Q: The target is a bacterial SCP orthologue domain-containing protein, possibly just one domain of it: MPRRTIDDGDGRSALAAVQGGSTARADVATAVRWTLQRLAEDVPGNSVEVRVPPYAAVQAIPGPRHTRGTPPNVVETDAATWIALATGTLRWDEAVEAARVSASGSRADLTEFLPVRLAG

The starting binder is a nanobody: ELQLVESGGGLVQAGGSLTVSCAASGFAFSDFVVGWSRQAPGKERELVAAIFSRGWIYYADTVKGRFTISRDNAKNTLYLQMNSLKPEDTAMYYCAADVYRGNYRFIDDFEYWGQGTQVTVSG

Where does it sit?

A: All structures and outcomes here are computed, with each effect judged from a predicted interface rather than measured. Numbering is sequential along each chain, not by an antibody scheme. The binder's CDR3 loop pairs backbone to backbone with the target's P54 to Q59 stretch, while its acidic side chains meet target R4, R25 and R33. CDR2 rests on target R51 and P53.

Q: Does a candidate with the binder edits W56->G, Y58->I and R105->V gain or lose affinity?

A: It is predicted to lose affinity, so the start remains the current lead. Binder W56 and Y58 lie against target R51 and P53, and R105 bonds to target A57 through the backbone. The candidate cannot be placed reliably, perhaps because both CDR2 rings are gone.

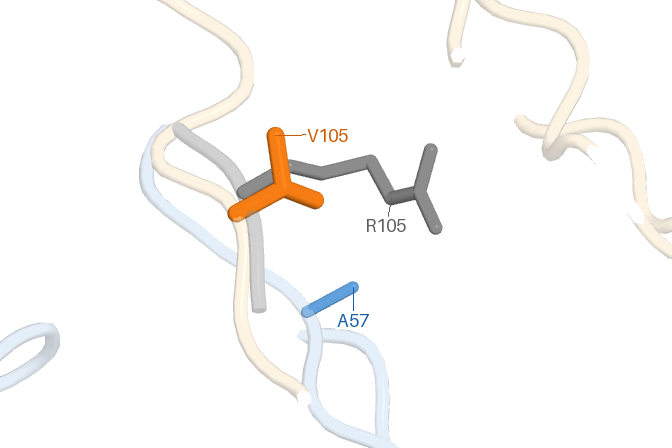
R105->V beside target A57, with the old side chain gray, the new one orange and the target blue. Here and below, any dashes link polar atoms that lie close in one sampled model; the text counts only contacts that most of the models share.

Q: Does Y58->V with F106->R retain less affinity than the current lead?

A: Yes, it is predicted to retain less, and its pose is uncertain. Besides removing the ring on target P53, it puts a positive charge where binder F106 meets target R4 and R33, which may cause repulsion.

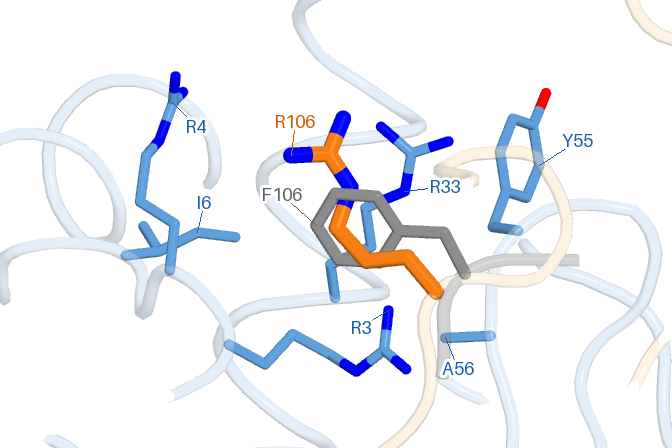
F106->R with target R4, I6 and R33.

Q: Rank Y104->L, R105->F and F106->I together against the current lead.

A: The lead is predicted to bind more strongly. Its Y104 lies against target R33, Q37 and V58, and its F106 against target R4 and R33. Smaller aliphatic groups may fill these spaces poorly, though no dependable pose shows it.

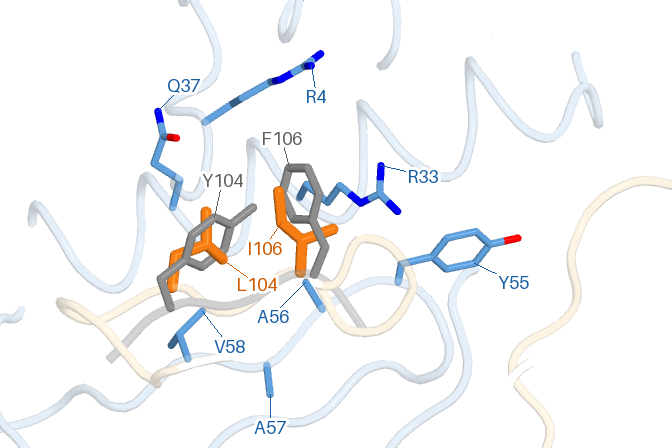
Y104->L and F106->I with target R4, R33, Q37 and V58.

Q: Do N103->W, R105->Y, I107->F and D109->E improve binding?

A: No, predicted binding declines, with no settled pose. Binder N103, R105 and I107 make backbone hydrogen bonds to target Q59, A57 and Y55. Three bulky rings might crowd that pairing.

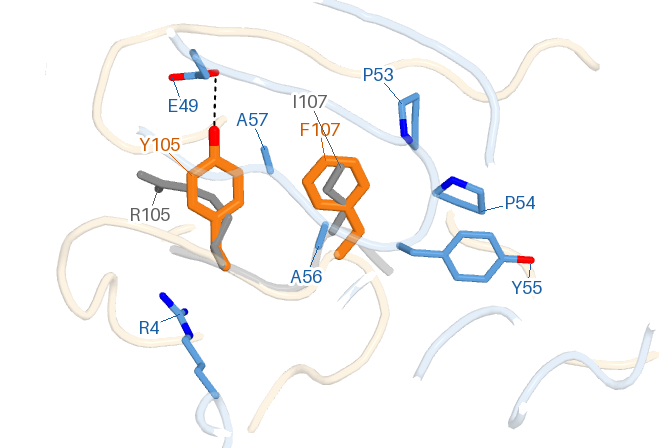
I107->F and R105->Y with target P53 through A57.

Q: Is affinity gained or lost with R101->K and D108->N?

A: It is lost in the prediction, and placement is unclear. Lysine keeps the charge at 101, but asparagine cannot make binder D108's salt bridges to target R25 and R33, which seems the likelier cost.

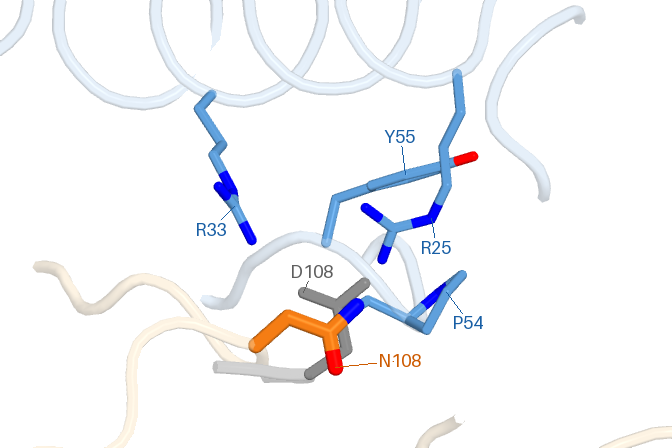
D108->N with target R25, R33 and P54.

Q: Does the candidate with R54->T, Y100->D and F110->Y retain less affinity?

A: No, it is predicted to hold far more, and becomes the current lead. Binder R54 sits near the like charge of target R65, whereas T54 makes a backbone hydrogen bond with target T70. Binder Y110 now grazes target R3 and R4; position 100 has no stable contact either way. Less positive charge may suit this arginine-rich surface, but no edit is tested alone.

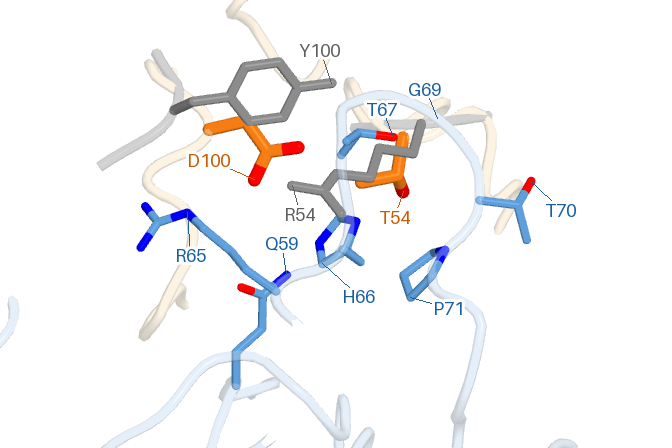
R54->T and Y100->D with target Q59, R65 and T70.

Q: Which binds more strongly, the current lead or a candidate with Y104->I, I107->L and E111->L?

A: The lead, by prediction. Binder I104 still touches target Q37 and V58 but loses target R4 and the hydrogen bond to R33. Binder positions 105 and 107 stop packing against target A57, and R105 loses a salt bridge to target E49. L111's new contacts with target M1 and R4 apparently do not compensate.

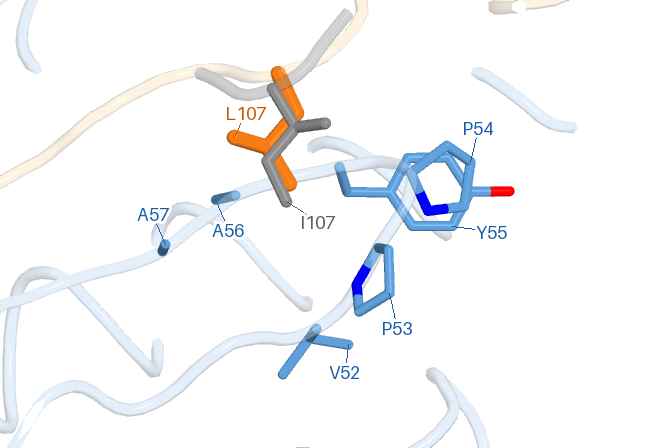
I107->L with target V52 through A57.

Q: Is binding improved by R101->Y with F106->Q?

A: No, modelled binding declines. Binder Y101 reaches target M1, P2 and R3, but Q106 keeps only target R33, losing R4, and binder I107 slips off target A57. A flexible amide may replace the ring's broad face poorly.

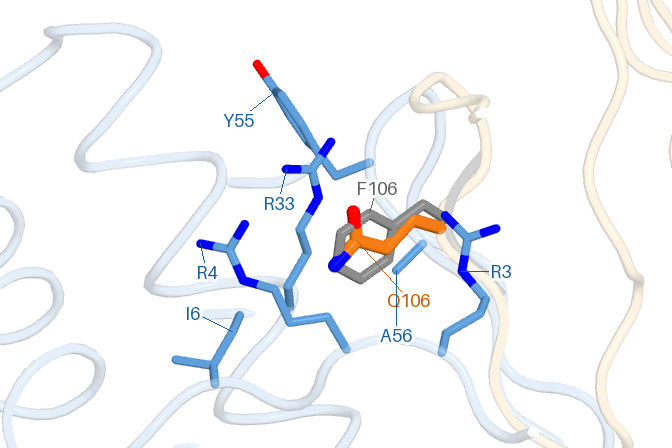
F106->Q with target R4, I6 and R33.

Q: Does R101->I with D109->E gain or lose affinity?

A: It gains predicted affinity, and both edits join the current lead. Binder D109 forms a salt bridge with target R4; the longer E109 pairs with target R33 instead, possibly a better fit. Position 101 has no lasting contact before or after, though dropping its charge could help. Binder R105's bridge to target E49 disappears, so it seems dispensable.

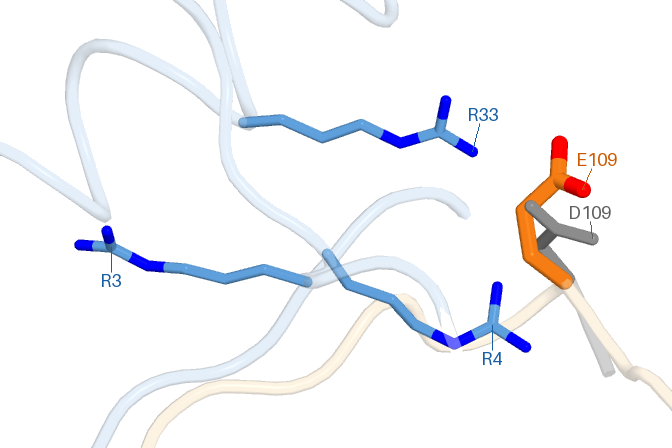
D109->E with target R3, R4 and R33.

Q: Do T54->Y, W56->D, N103->M and Y104->S leave less affinity?

A: Yes, far less is predicted, with no trustworthy pose. Binder W56 covers target R51, N103 bonds to target Q59, and Y104 covers target Q37 and V58. Swapping two rings for small polar groups probably strips away much of that surface.

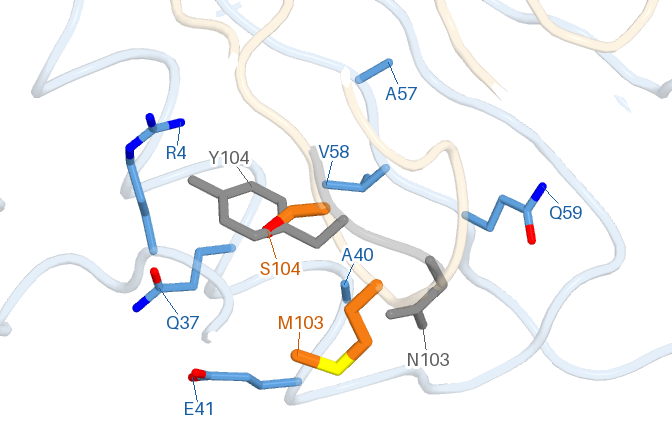
Y104->S and N103->M with target Q37, V58 and Q59.

Q: How does a candidate with R105->G, I107->L and Y110->F rank?

A: The current lead is predicted to bind far more strongly, and the candidate's position is unresolved. Binder R105 and I107 pair with target A57 and Y55, while Y110 only brushes target R4. Glycine may loosen the paired backbone, and leucine lacks isoleucine's strand-favoring branching.

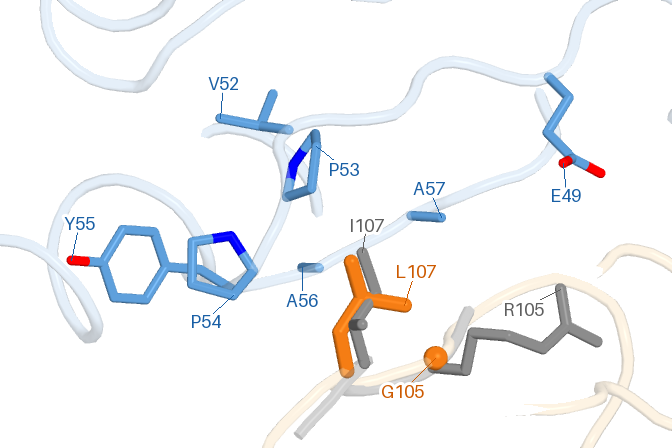
I107->L and R105->G with target E49 and P53 through A57.

Q: Does binding improve with Y58->F, Y104->I, F106->L and D108->W?

A: No, computed binding falls sharply, and no clear pose emerges. Tryptophan removes the charge facing target R25 and R33, while binder positions 104 and 106 lose their rings. Either could contribute.

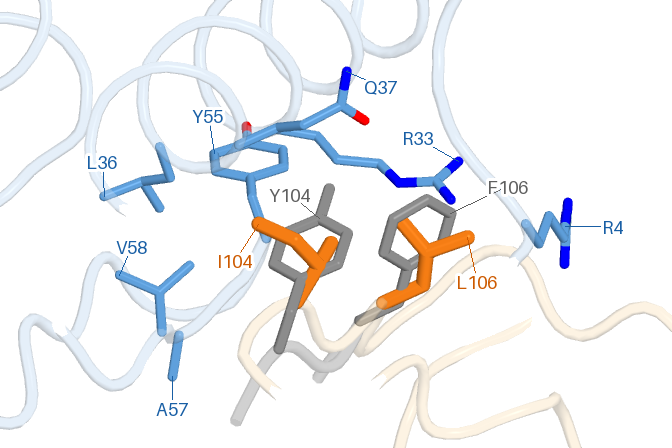
Y104->I and F106->L with target R4, R33, Q37 and V58.

Q: Do F106->Y, D108->N and Y110->K bring a gain or a loss?

A: A large loss of predicted affinity. Without a reliable pose the reasons are tentative: binder D108's salt bridges go, a hydroxyl is added near target I6, and lysine brings positive charge near target R4.

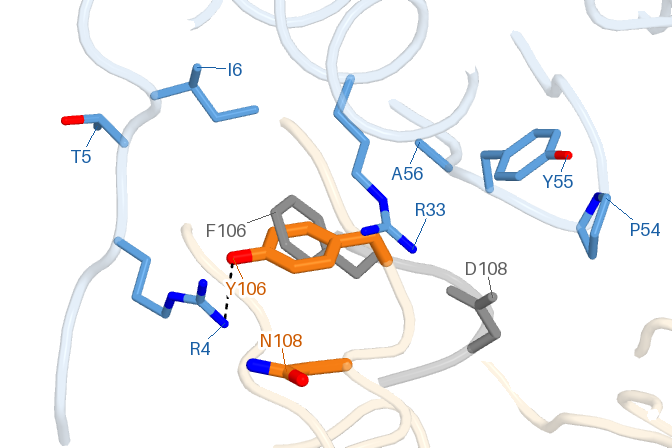
F106->Y and D108->N with target R4, I6, R33 and P54.

Q: Is less affinity retained with W56->Q, Y104->G and F106->P?

A: Yes, much less is expected, and the binder cannot be placed with confidence. The rings against target R51, V58 and I6 all go, and glycine and proline may also distort CDR3's extended backbone.

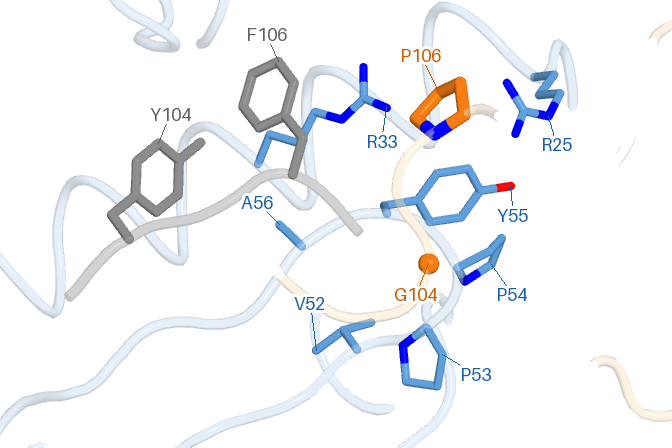
Y104->G and F106->P, laid onto the earlier design's pose, with target R33, Y55 and A56.

Q: Rank S30->R with T54->V against the current lead.

A: The lead is modelled as the stronger binder. Binder S30 skims target R68, while R30 finds no steady partner. V54 gains a backbone bond to target G69, but binder R105 no longer packs against target A57. These small shifts do not clearly explain the result.

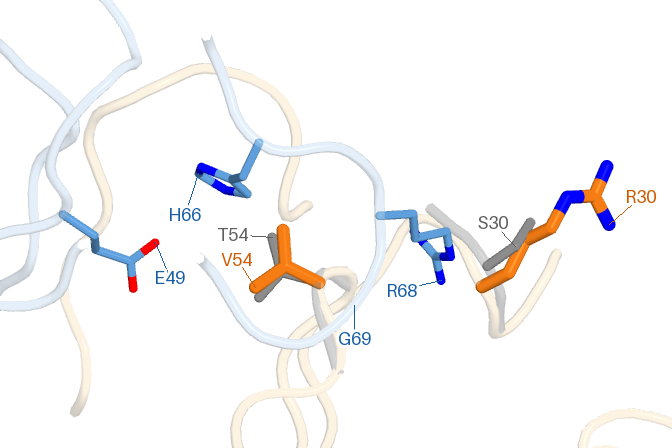
T54->V and S30->R with target H66, R68 and G69.

Q: Do V34->M, G102->D, Y104->F and R105->I improve binding?

A: Yes, predicted binding improves, and all four enter the current lead. Binder F104 gives up the hydrogen bond to target R33 but lies against it, along with target Q37 and V58, so the hydroxyl appears optional. I105 keeps the backbone bond and packing with target A57. D102 lightly touches target P2 and R3, and M34 makes no stable contact. The more negative loop may help, though the edits cannot be separated.

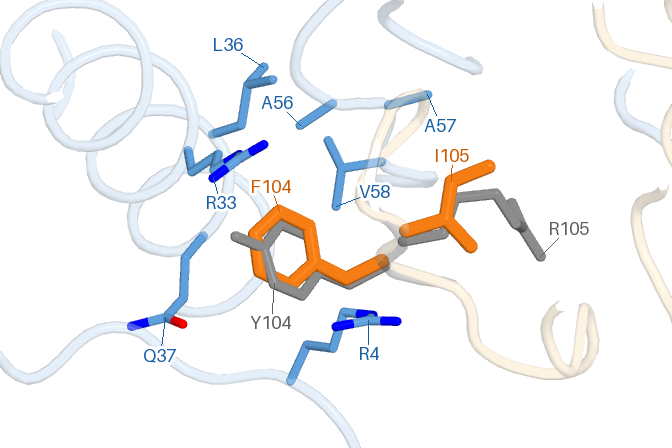
Y104->F and R105->I with target R33, Q37, A57 and V58.

Q: Does I101->R with F106->I gain or lose affinity?

A: It is predicted to lose a great deal. Binder I106 keeps target R33 but loses R4 and I6, and R101 brings a like charge to the edge of target R3. Binder D98's bridge to target R4 and some packing on target Q59 and A57 also go, despite a new bond from D102 to target Q59. Lost ring surface and added charge may both matter.

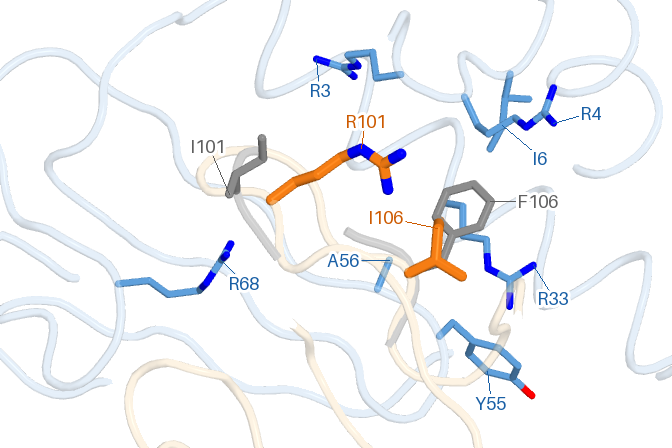
F106->I and I101->R with target R3, R4, I6 and R33.

Q: Which design is best overall?

A: The one carrying V34->M, R54->T, Y100->D, R101->I, G102->D, Y104->F, R105->I, D109->E and F110->Y, predicted to bind far better than the start: ELQLVESGGGLVQAGGSLTVSCAASGFAFSDFVMGWSRQAPGKERELVAAIFSTGWIYYADTVKGRFTISRDNAKNTLYLQMNSLKPEDTAMYYCAADVDIDNFIFIDEYEYWGQGTQVTVSG

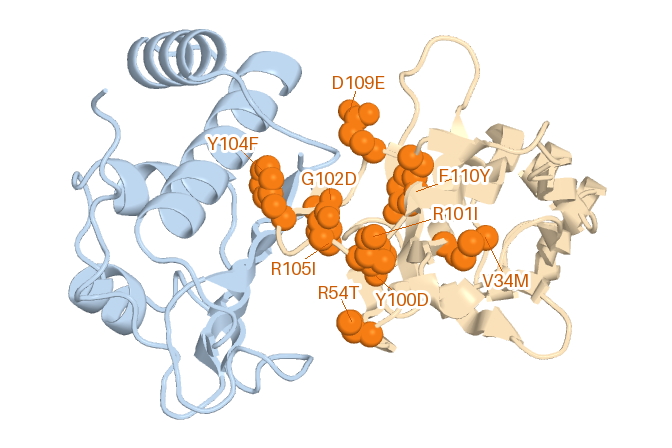
The final complex, with the target pale blue, the binder pale orange and side chains that differ from the start as orange spheres.

Q: What does this target want from a binder?

A: The predictions favor an extended CDR3 whose N103, I105, I107 and D108 pair with the backbone of target Q59, A57, Y55 and P54. They favor a ring at binder 104 against target Q37 and V58, phenylalanine at 106 against target R4, I6 and R33, and binder W56 and Y58 over target R51 and P53. Acids suit the surrounding arginines: binder D108 meets target R25 and R33, E109 meets target R33, D98 meets target R3 and R4, and E111 meets target R3.

Every improving candidate removes a binder arginine. Those that add positive charge, remove the contacting rings, neutralize D108 or put glycine or proline in the paired stretch fare worse. Because the edits always come in groups, these are predicted trends rather than isolated effects.